# Redesigning a nanobody against a DUF2750 protein

The target is a DUF2750 domain-containing protein from Rhodanobacteraceae.

Target sequence: MKEIEAVSKLSREARVEHFIKRVVGHEELWGIQRDGWVLAGNGSGLEVFQVWPHEEYARLCCVGEWEDCEPAAISMDDFMNTFVPDFDEKRIVVGVFYTPTDNGVLMPPYELAQQLQAHEDEWY

Starting nanobody, numbered sequentially rather than by an antibody scheme: QVQLQESGGGLVQPGGSLRLSCAASGSFSPSDLMGWYRQPPGKQREWVATILTPRYIGYADSVKGRFAISRDNAKNTVYLQMNDLKPEDTAVYYCNAQTRPGDSWGQGTQVTVSS

Folding the sequences together gives this model.
């Protein structure tokens, strides 16, 4: 509980760093589902796949029109090898670590993959 | 804080072209979503185009094929090339950046398309 509050108050950039460390360390990340994976439109013509480092952060964002969504885990391998190439082909942007009060960081799917791979390489 | 300054608006005949520029100052990131919106006379502001990178661009249906958005991150500038302009493109055009702690908006530049 205290960790979730503290991390949620970090800047967007610091939350991205937290996301990367946790995803590489636990080899999983989280999206939300409602009869399949949910894509968000942000009113600007780009579809966004939102991702979180942990179930509880994703669940905090399941409010309002998203209240019937459920967090679901994605393995890092599936994300890197299946989701990222599919998102790139479809021009879907990844939104990293939204909170109920702050937007996440938008980035191309291969940019996030590169950051995850770079951090993983630091452990060898 | 990000400040946005639009330029390049003016009066042009139907079928003409204009290029709008939006210079950003202050804290600004290549990871920020940049866009153009417009407000036609007597109407609500509407989305025109959005860019994250050259591969990740969106356009409103009404401007596809006629307008092109681009950005130069080294110069912190976003452009809107407007070709084959029509009277319905008449509006105040606003630059937008999604930055922390929220959106930043320019003051707008007037584009008028009239014969």
């Amino acid at each position: 509980m205290k960790e979730i509050e503290a991390v949620s108050k970090l800047s967007r950039e610091a939350r991205v760093e937290h996301f990367i460390k946790r995803v590489v360390g636990h080899e999983e990340l989280w999206g939300i589902q409602r009869d399949g994976w949910v894509l968000a439109g942000n009113g600007s013509g780009l579809e966004v796949f939102q991702v979180w480092p942990h179930e509880e952060y994703a669940r905090l964002c399941c409010v309002g029109e998203w209240e019937d969504c459920e967090p679901a885990a994605i393995s890092m391998d599936d994300f890197m090898n299946t989701f990222v190439p599919d998102f790139d082909e479809k021009r879907i942007v990844v939104g990293v670590f939204y909170t109920p009060t702050d937007n996440g960081v938008l980035m191309p799917p291969y940019e996030l993959a590169q950051q995850l791979q770079a951090h993983e390489d630091e452990w060898y | 804080q990000v400040q946005l300054q639009e330029s390049g608006g003016g009066l042009v005949q139907p079928g003409g072209s204009l290029r709008l520029s939006c210079a950003a100052s202050g804290s600004f990131s290549p990871s920020d979503l940049m866009g153009w919106y417009r407000q036609p006379p007597g109407k609500q502001r509407e989305w025109v185009a959005t860019i994250l990178t050259p591969r990740y661009i969106g356009y409103a249906d009404s401007v596809k094929g006629r307008f092109a958005i681009s950005r130069d991150n080294a110069k912190n500038t976003v452009y809107l090339q407007m070709n084959d302009l029509k009277p319905e493109d008449t509006a105040v055009y606003y630059c937008n950046a999604q930055t922390r702690p929220g959106d930043s908006w320019g003051q707008g530049t007037q584009v008028t398309v009239s014969s």

Nothing here comes from a binding experiment; every structure and outcome is a prediction.

## 1. Tyrosine at position 50

Problem: The binder's Thr50, in CDR2, rests against target Ser44 and hydrogen-bonds to its backbone. Is tyrosine in place of Thr50 likely to make the binder stickier?

Solution: No, likely far less sticky. The candidate has no reliable bound arrangement, so its contacts are unknown, though the ring may be too large for the space. The starting design remains the template, the best design so far.

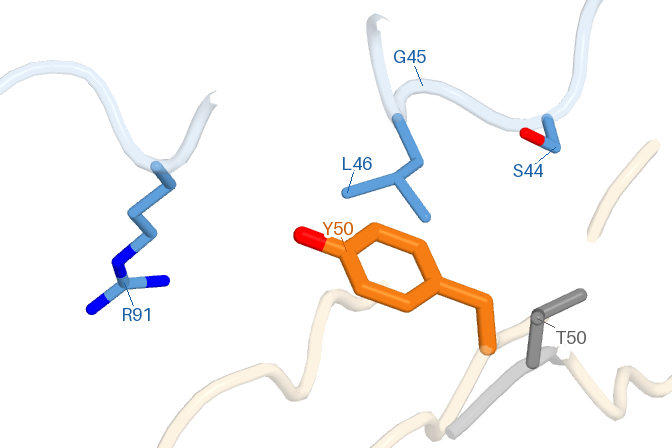
Tyrosine (orange) in place of binder Thr50 (gray), with target Ser44, Gly45, Leu46 and Arg91 (blue). Only one of the repeated predictions is pictured each time, with dashes for its possible hydrogen bonds; the text goes by what most predictions agree on, which may be fewer bonds.

## 2. Positions 33, 50 and 55

Problem: This candidate has phenylalanine in place of Leu33, histidine in place of Thr50 and serine in place of Arg55. The original residues touch target Leu106, Ser44 and the Asp88/Arg91 pair, respectively. Claim: candidate and template bind about equally. True or false?

Solution: False; the candidate is predicted to bind far worse, and it cannot be placed on the target with confidence. Added bulk or the loss of Arg55's salt bridge to target Asp88 could be responsible, but the effects cannot be separated here.

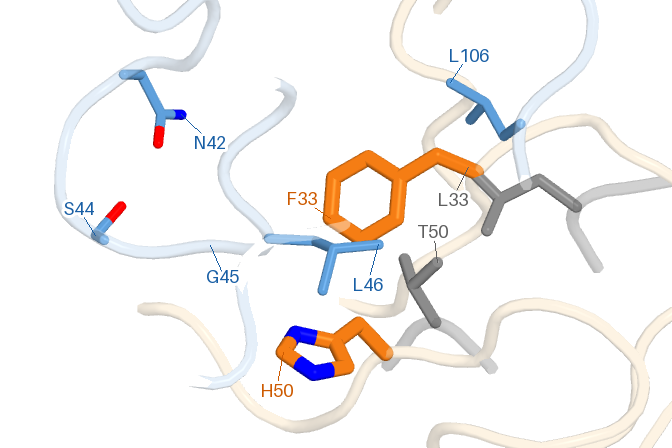
Phenylalanine and histidine in place of binder Leu33 and Thr50, with target Asn42, Ser44, Gly45, Leu46 and Leu106.

## 3. Positions 31, 52 and 56

Problem: Binder Ser31 only grazes the target, while Leu52 lies against target Val93 and Leu106 through Pro108. Binder Tyr56 hydrogen-bonds to target Asp88 and covers Arg91, Ile92, Val93, Pro108 and Pro109. Say whether isoleucine in place of both Ser31 and Leu52, with phenylalanine in place of Tyr56, raises binding.

Solution: It does, by prediction, and this candidate becomes the template. Ile31 has no steady contact here, Ile52 meets target Leu46 and Pro108, and Phe56 gives up the hydrogen bond but stays against target Arg91, Val93, Pro108 and Pro109. In CDR3, Arg100 now touches target Val105, and Asp103 forms a salt bridge with target Arg12. The largely nonpolar patch may suit phenylalanine, but no single substitution can take the credit.

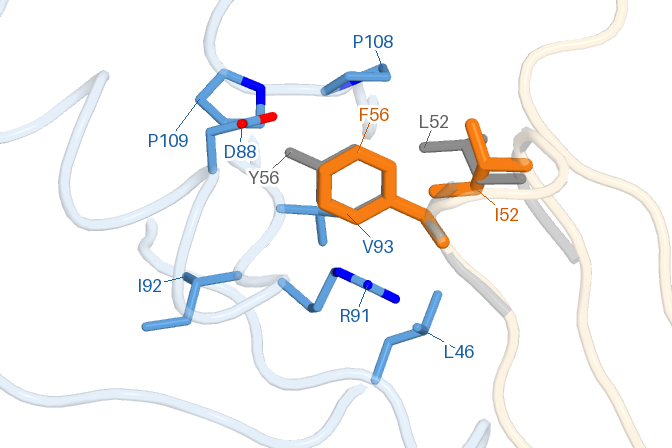
Phenylalanine and isoleucine in place of binder Tyr56 and Leu52, with target residues including Leu46, Asp88, Val93 and Pro108.

## 4. Alanine at position 55

Problem: Binder Arg55 forms a salt bridge with target Asp88 and hydrogen-bonds to its backbone. It also lies against target Arg91, making a backbone hydrogen bond there. Is binding lost with alanine in place of Arg55?

Solution: Yes, predicted binding declines sharply. Alanine only brushes target Arg91, and losing the charged link to Asp88 is the likely cost.

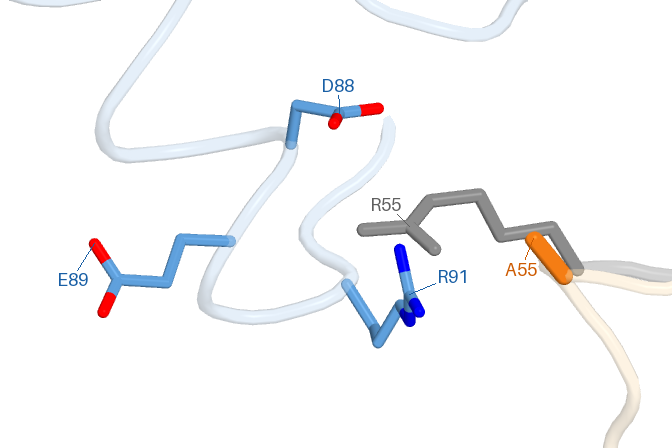
Alanine in place of binder Arg55, with target Asp88, Glu89 and Arg91.

## 5. Tyrosine at position 101

Problem: Binder Pro101, in CDR3, makes no lasting contact with the target. Does a candidate with tyrosine in place of Pro101 lose affinity?

Solution: No, it gains predicted affinity, and Tyr101 joins the template. The tyrosine leans on target Glu13 and hydrogen-bonds to it, probably adding a hold that compact proline cannot provide.

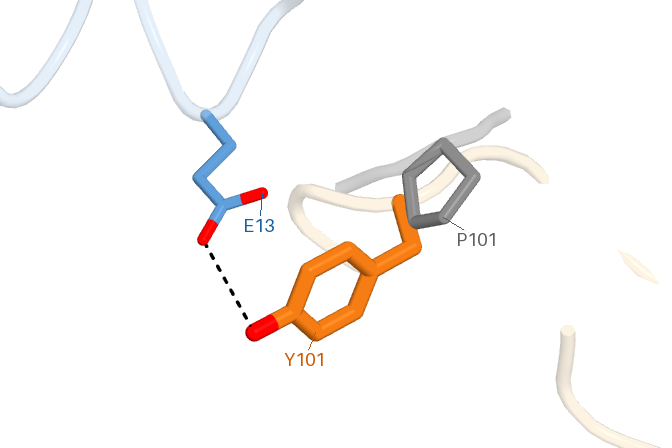
Tyrosine in place of binder Pro101, with target Glu13.

## 6. Tryptophan at position 103

Problem: Binder Asp103 pairs its negative charge with target Arg12. How does a candidate with tryptophan in place of Asp103 stack up against the template?

Solution: Far behind it in predicted binding. No trustworthy complex emerges, but a bulky neutral ring cannot make the salt bridge, which may explain the drop.

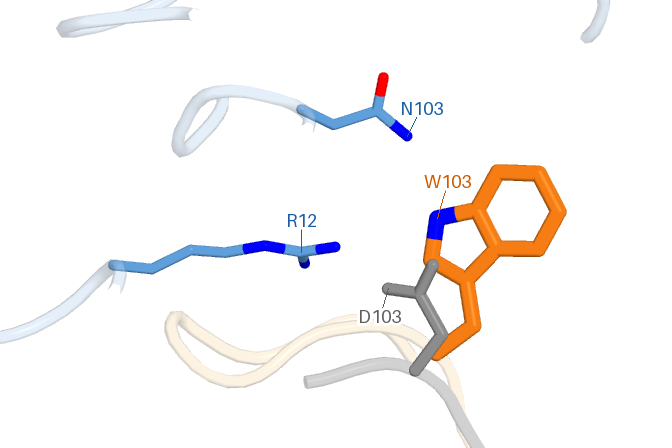
Tryptophan in place of binder Asp103, overlaid on the template's pose, with target Arg12 and Asn103.

## 7. Lysine at position 55

Problem: Binder Arg55 pairs with target Asp88 but also sits near the positive target Arg91. Is lysine in place of Arg55 likely to make the binder stickier?

Solution: No, likely unchanged, so the template keeps arginine. Lysine retains both the salt bridge to target Asp88 and the hydrogen bond to its backbone. Alongside the alanine result, this suggests that a long, positive side chain is what matters.

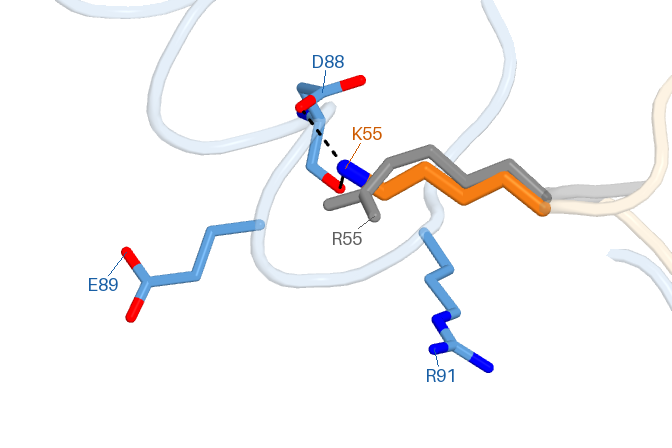
Lysine in place of binder Arg55, with target Asp88, Glu89 and Arg91.

## 8. Glutamate at position 99

Problem: Binder Thr99, in CDR3, makes a backbone hydrogen bond to target Arg12. Claim: a candidate with glutamate in place of Thr99 binds about as well as the template. True or false?

Solution: False; its computed binding is far worse. The backbone hydrogen bond survives, so the contacts do not explain the loss.

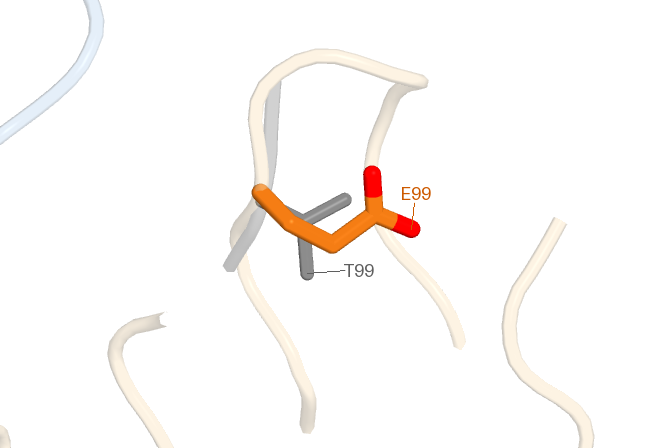
Glutamate in place of binder Thr99, with no target residue near enough to show.

## 9. Glutamine at position 103

Problem: Binder Asp103 is the salt-bridge partner of target Arg12. Say whether glutamine in place of Asp103 raises binding.

Solution: It doesn't; it lowers predicted binding greatly. Neutral glutamine finds no stable partner. Binder Trp47 gains contact with target Gly43, but binder Ile31, Thr50 and Thr99 lose their links to target Glu111, Leu46 and Arg12, respectively. The salt bridge may help seat the wider interface.

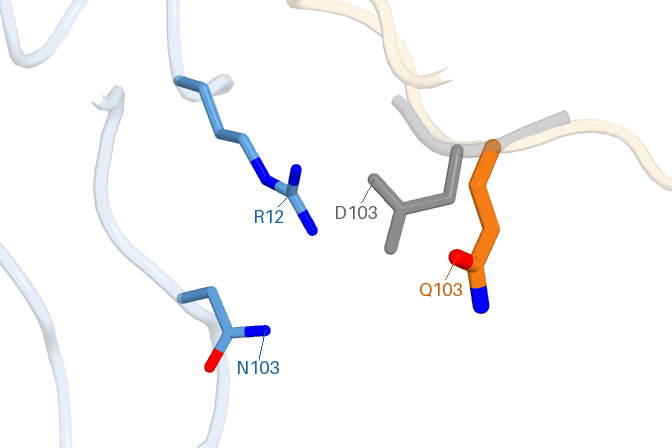
Glutamine in place of binder Asp103, with target Arg12 and Asn103.

## 10. Serine at position 56

Problem: Binder Phe56 nestles among target Arg91, Val93, Pro108 and Pro109. Is binding lost with serine in place of Phe56?

Solution: Yes, modelled binding declines. Serine only skims target Leu46 and Val93. Binder Arg55 also loses its packing and backbone hydrogen bond with target Arg91, and Tyr101 its hydrogen bond to target Glu13. A small polar side chain probably leaves the nonpolar patch uncovered.

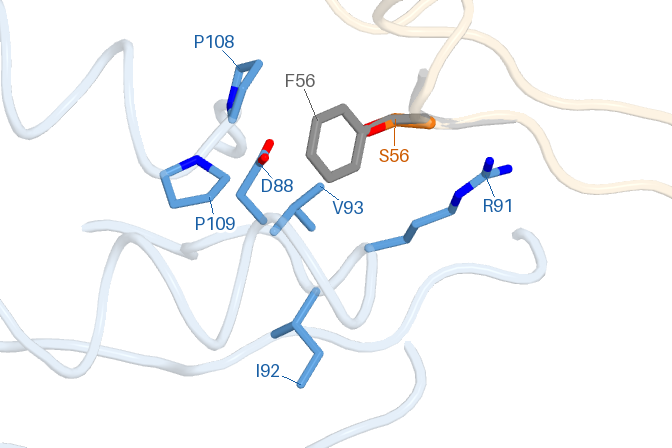
Serine in place of binder Phe56, with target residues including Arg91, Val93, Pro108 and Pro109.

## 11. Lysine at position 50

Problem: In the current template, Thr50 touches target Ser44 and Leu46 and hydrogen-bonds to the Ser44 backbone. Does a candidate with lysine in place of Thr50 lose affinity?

Solution: Yes, predicted affinity is lost. Lysine keeps only the contact with target Leu46. Binder Ile52 shifts from target Leu46 to Val93, and Tyr101 loses its hydrogen bond to target Glu13. Short threonine seems better shaped to engage this target loop's backbone.

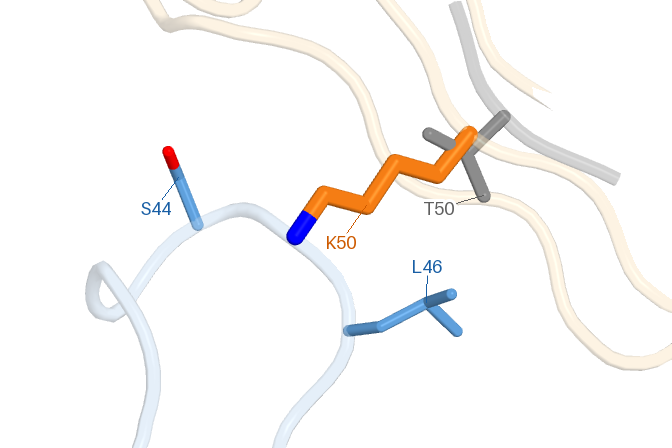
Lysine in place of binder Thr50, with target Ser44 and Leu46.

## 12. Positions 52, 57 and 101

Problem: Binder Ile52 contacts target Leu46 and Pro108, Ile57 just reaches target Leu46, and Tyr101 holds target Glu13. How does a candidate with threonine in place of both isoleucines and serine in place of Tyr101 stack up against the template?

Solution: Far behind it in predicted binding. Thr52 keeps only target Pro108, while Thr57 and Ser101 make no persistent contact. The smaller side chains probably give up too much packing, though each one's share is unknown.

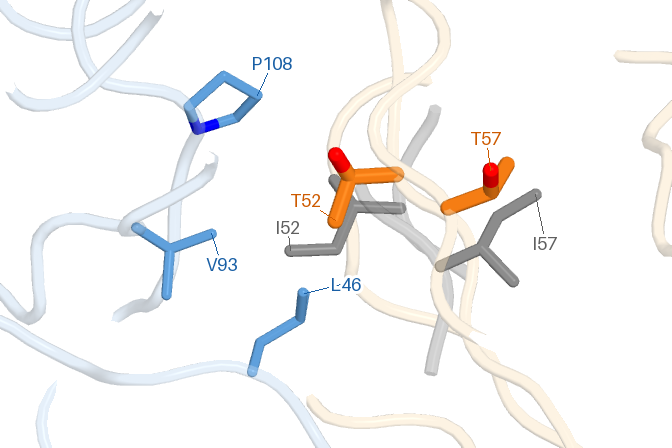
Threonines in place of binder Ile52 and Ile57, with target Leu46, Val93 and Pro108.

## 13. Aspartate at position 58

Problem: Binder Gly58, in CDR2, has no steady contact with the target. Is aspartate in place of Gly58 likely to make the binder stickier?

Solution: No, likely unchanged, and the template stays. Aspartate lightly touches target Gly45 and Leu46. New hydrogen bonds join binder Tyr37 to target Gly43, and binder Trp47 and Gln98 to target Ser44, while Arg55 loses its hold on target Arg91. These gains and losses may cancel.

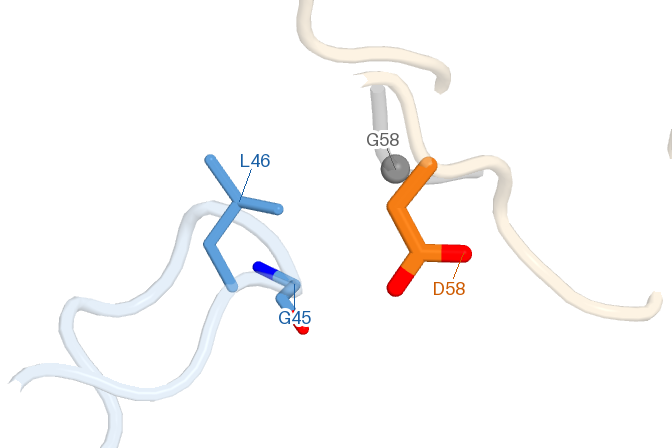
Aspartate in place of binder Gly58, with target Gly45 and Leu46.

## 14. Alanine at position 103

Problem: This candidate has alanine in place of Asp103, which pairs with target Arg12. Claim: candidate and template bind about equally. True or false?

Solution: False; the candidate is expected to bind far worse. Alanine makes no stable contact, Ile31 leaves target Glu111, and Arg100 loses its backbone hydrogen bond with target Glu13. Small, medium and large neutral replacements all fare badly, pointing to the missing charge as the cause.

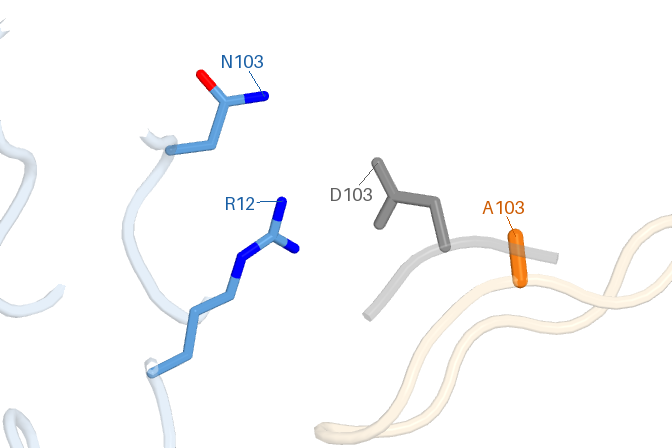
Alanine in place of binder Asp103, with target Arg12 and Asn103.

## 15. Tryptophan at position 56

Problem: The ring of binder Phe56 covers target Arg91, Val93, Pro108 and Pro109. Say whether tryptophan in place of Phe56 raises binding.

Solution: It doesn't; it lowers predicted binding. Tryptophan keeps those partners and adds target Asp88 and Ile92, so contacts alone do not account for the result. The larger ring may fit less comfortably.

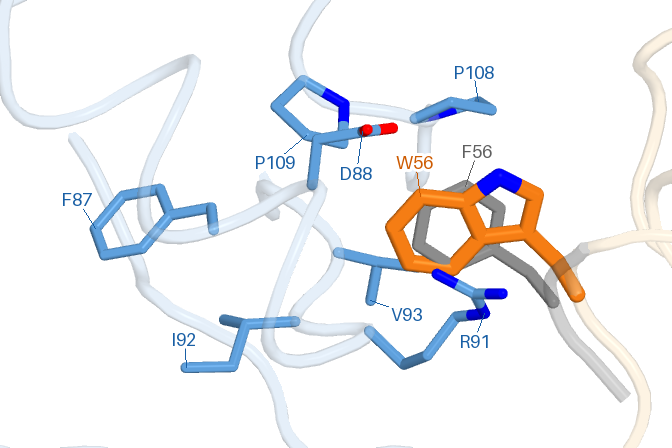
Tryptophan in place of binder Phe56, with target residues including Asp88, Arg91, Ile92, Val93 and Pro108.

## 16. Alanine at position 58

Problem: Binder Gly58 has neither a side chain nor a regular partner on the target. Is binding lost with alanine in place of Gly58?

Solution: No, predicted binding is gained, and Ala58 joins the template. Alanine settles against target Gly45, and binder Trp47, in the framework, gains a hydrogen bond to the backbone of target Ser44. A methyl group plausibly fills a small gap without aspartate's charge or bulk.

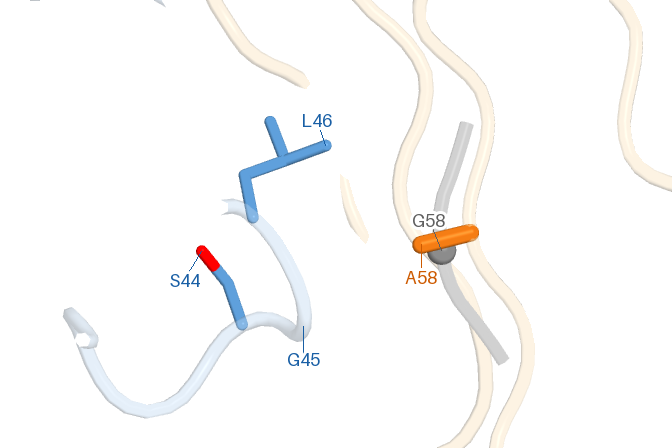
Alanine in place of binder Gly58, with target Ser44, Gly45 and Leu46.

## 17. Tryptophan at position 99

Problem: Binder Thr99 meets target Arg12 through a backbone hydrogen bond. Does a candidate with tryptophan in place of Thr99 lose affinity?

Solution: Yes, predicted affinity falls steeply. The hydrogen bond gives way to a glancing contact, although binder Arg100 gains one to target Gln115. Since glutamate also does poorly while keeping the bond, threonine may help shape CDR3.

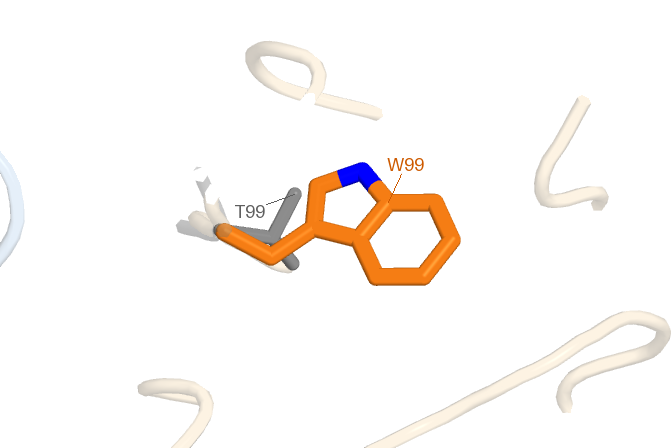
Tryptophan in place of binder Thr99, with no target residue near enough to show.

## What this target wants from a binder

The best design carries Ile31, Ile52, Phe56, Ala58 and Tyr101, and is predicted to bind far better than the starting nanobody.

Final sequence: QVQLQESGGGLVQPGGSLRLSCAASGSFSPIDLMGWYRQPPGKQREWVATIITPRFIAYADSVKGRFAISRDNAKNTVYLQMNDLKPEDTAVYYCNAQTRYGDSWGQGTQVTVSS

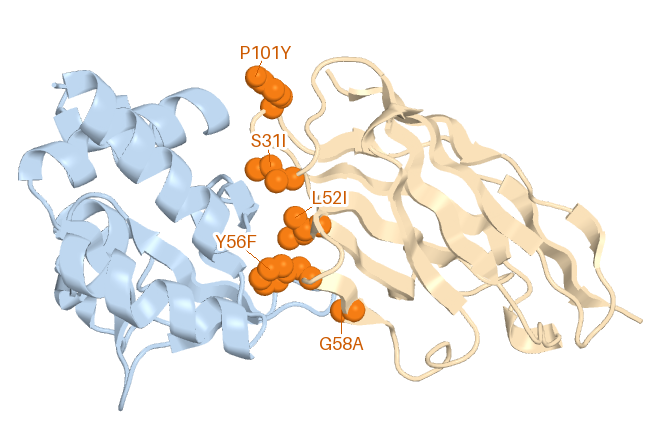
The final complex, with the target pale blue, the binder pale orange and the substituted side chains as orange spheres.

The predictions favor complementary charges: aspartate at binder position 103 for target Arg12, and arginine or lysine at 55 for target Asp88. They also favor tyrosine at 101 to reach target Glu13.

On the target's nonpolar patch around Val93, Pro108 and Pro109, they prefer phenylalanine at binder position 56 to serine or tryptophan. Binder Ile52 packs nearby and Ile31 ends up against target Glu111, though neither is tested alone. Along the target loop from Ser44 to Leu46, compact Thr50 and Ala58 do best, beside the binder's unchanged Trp47.

The predictions argue against neutral residues at binder position 103, a short uncharged side chain at 55, long or bulky ones at 50, and glutamate or tryptophan in place of Thr99.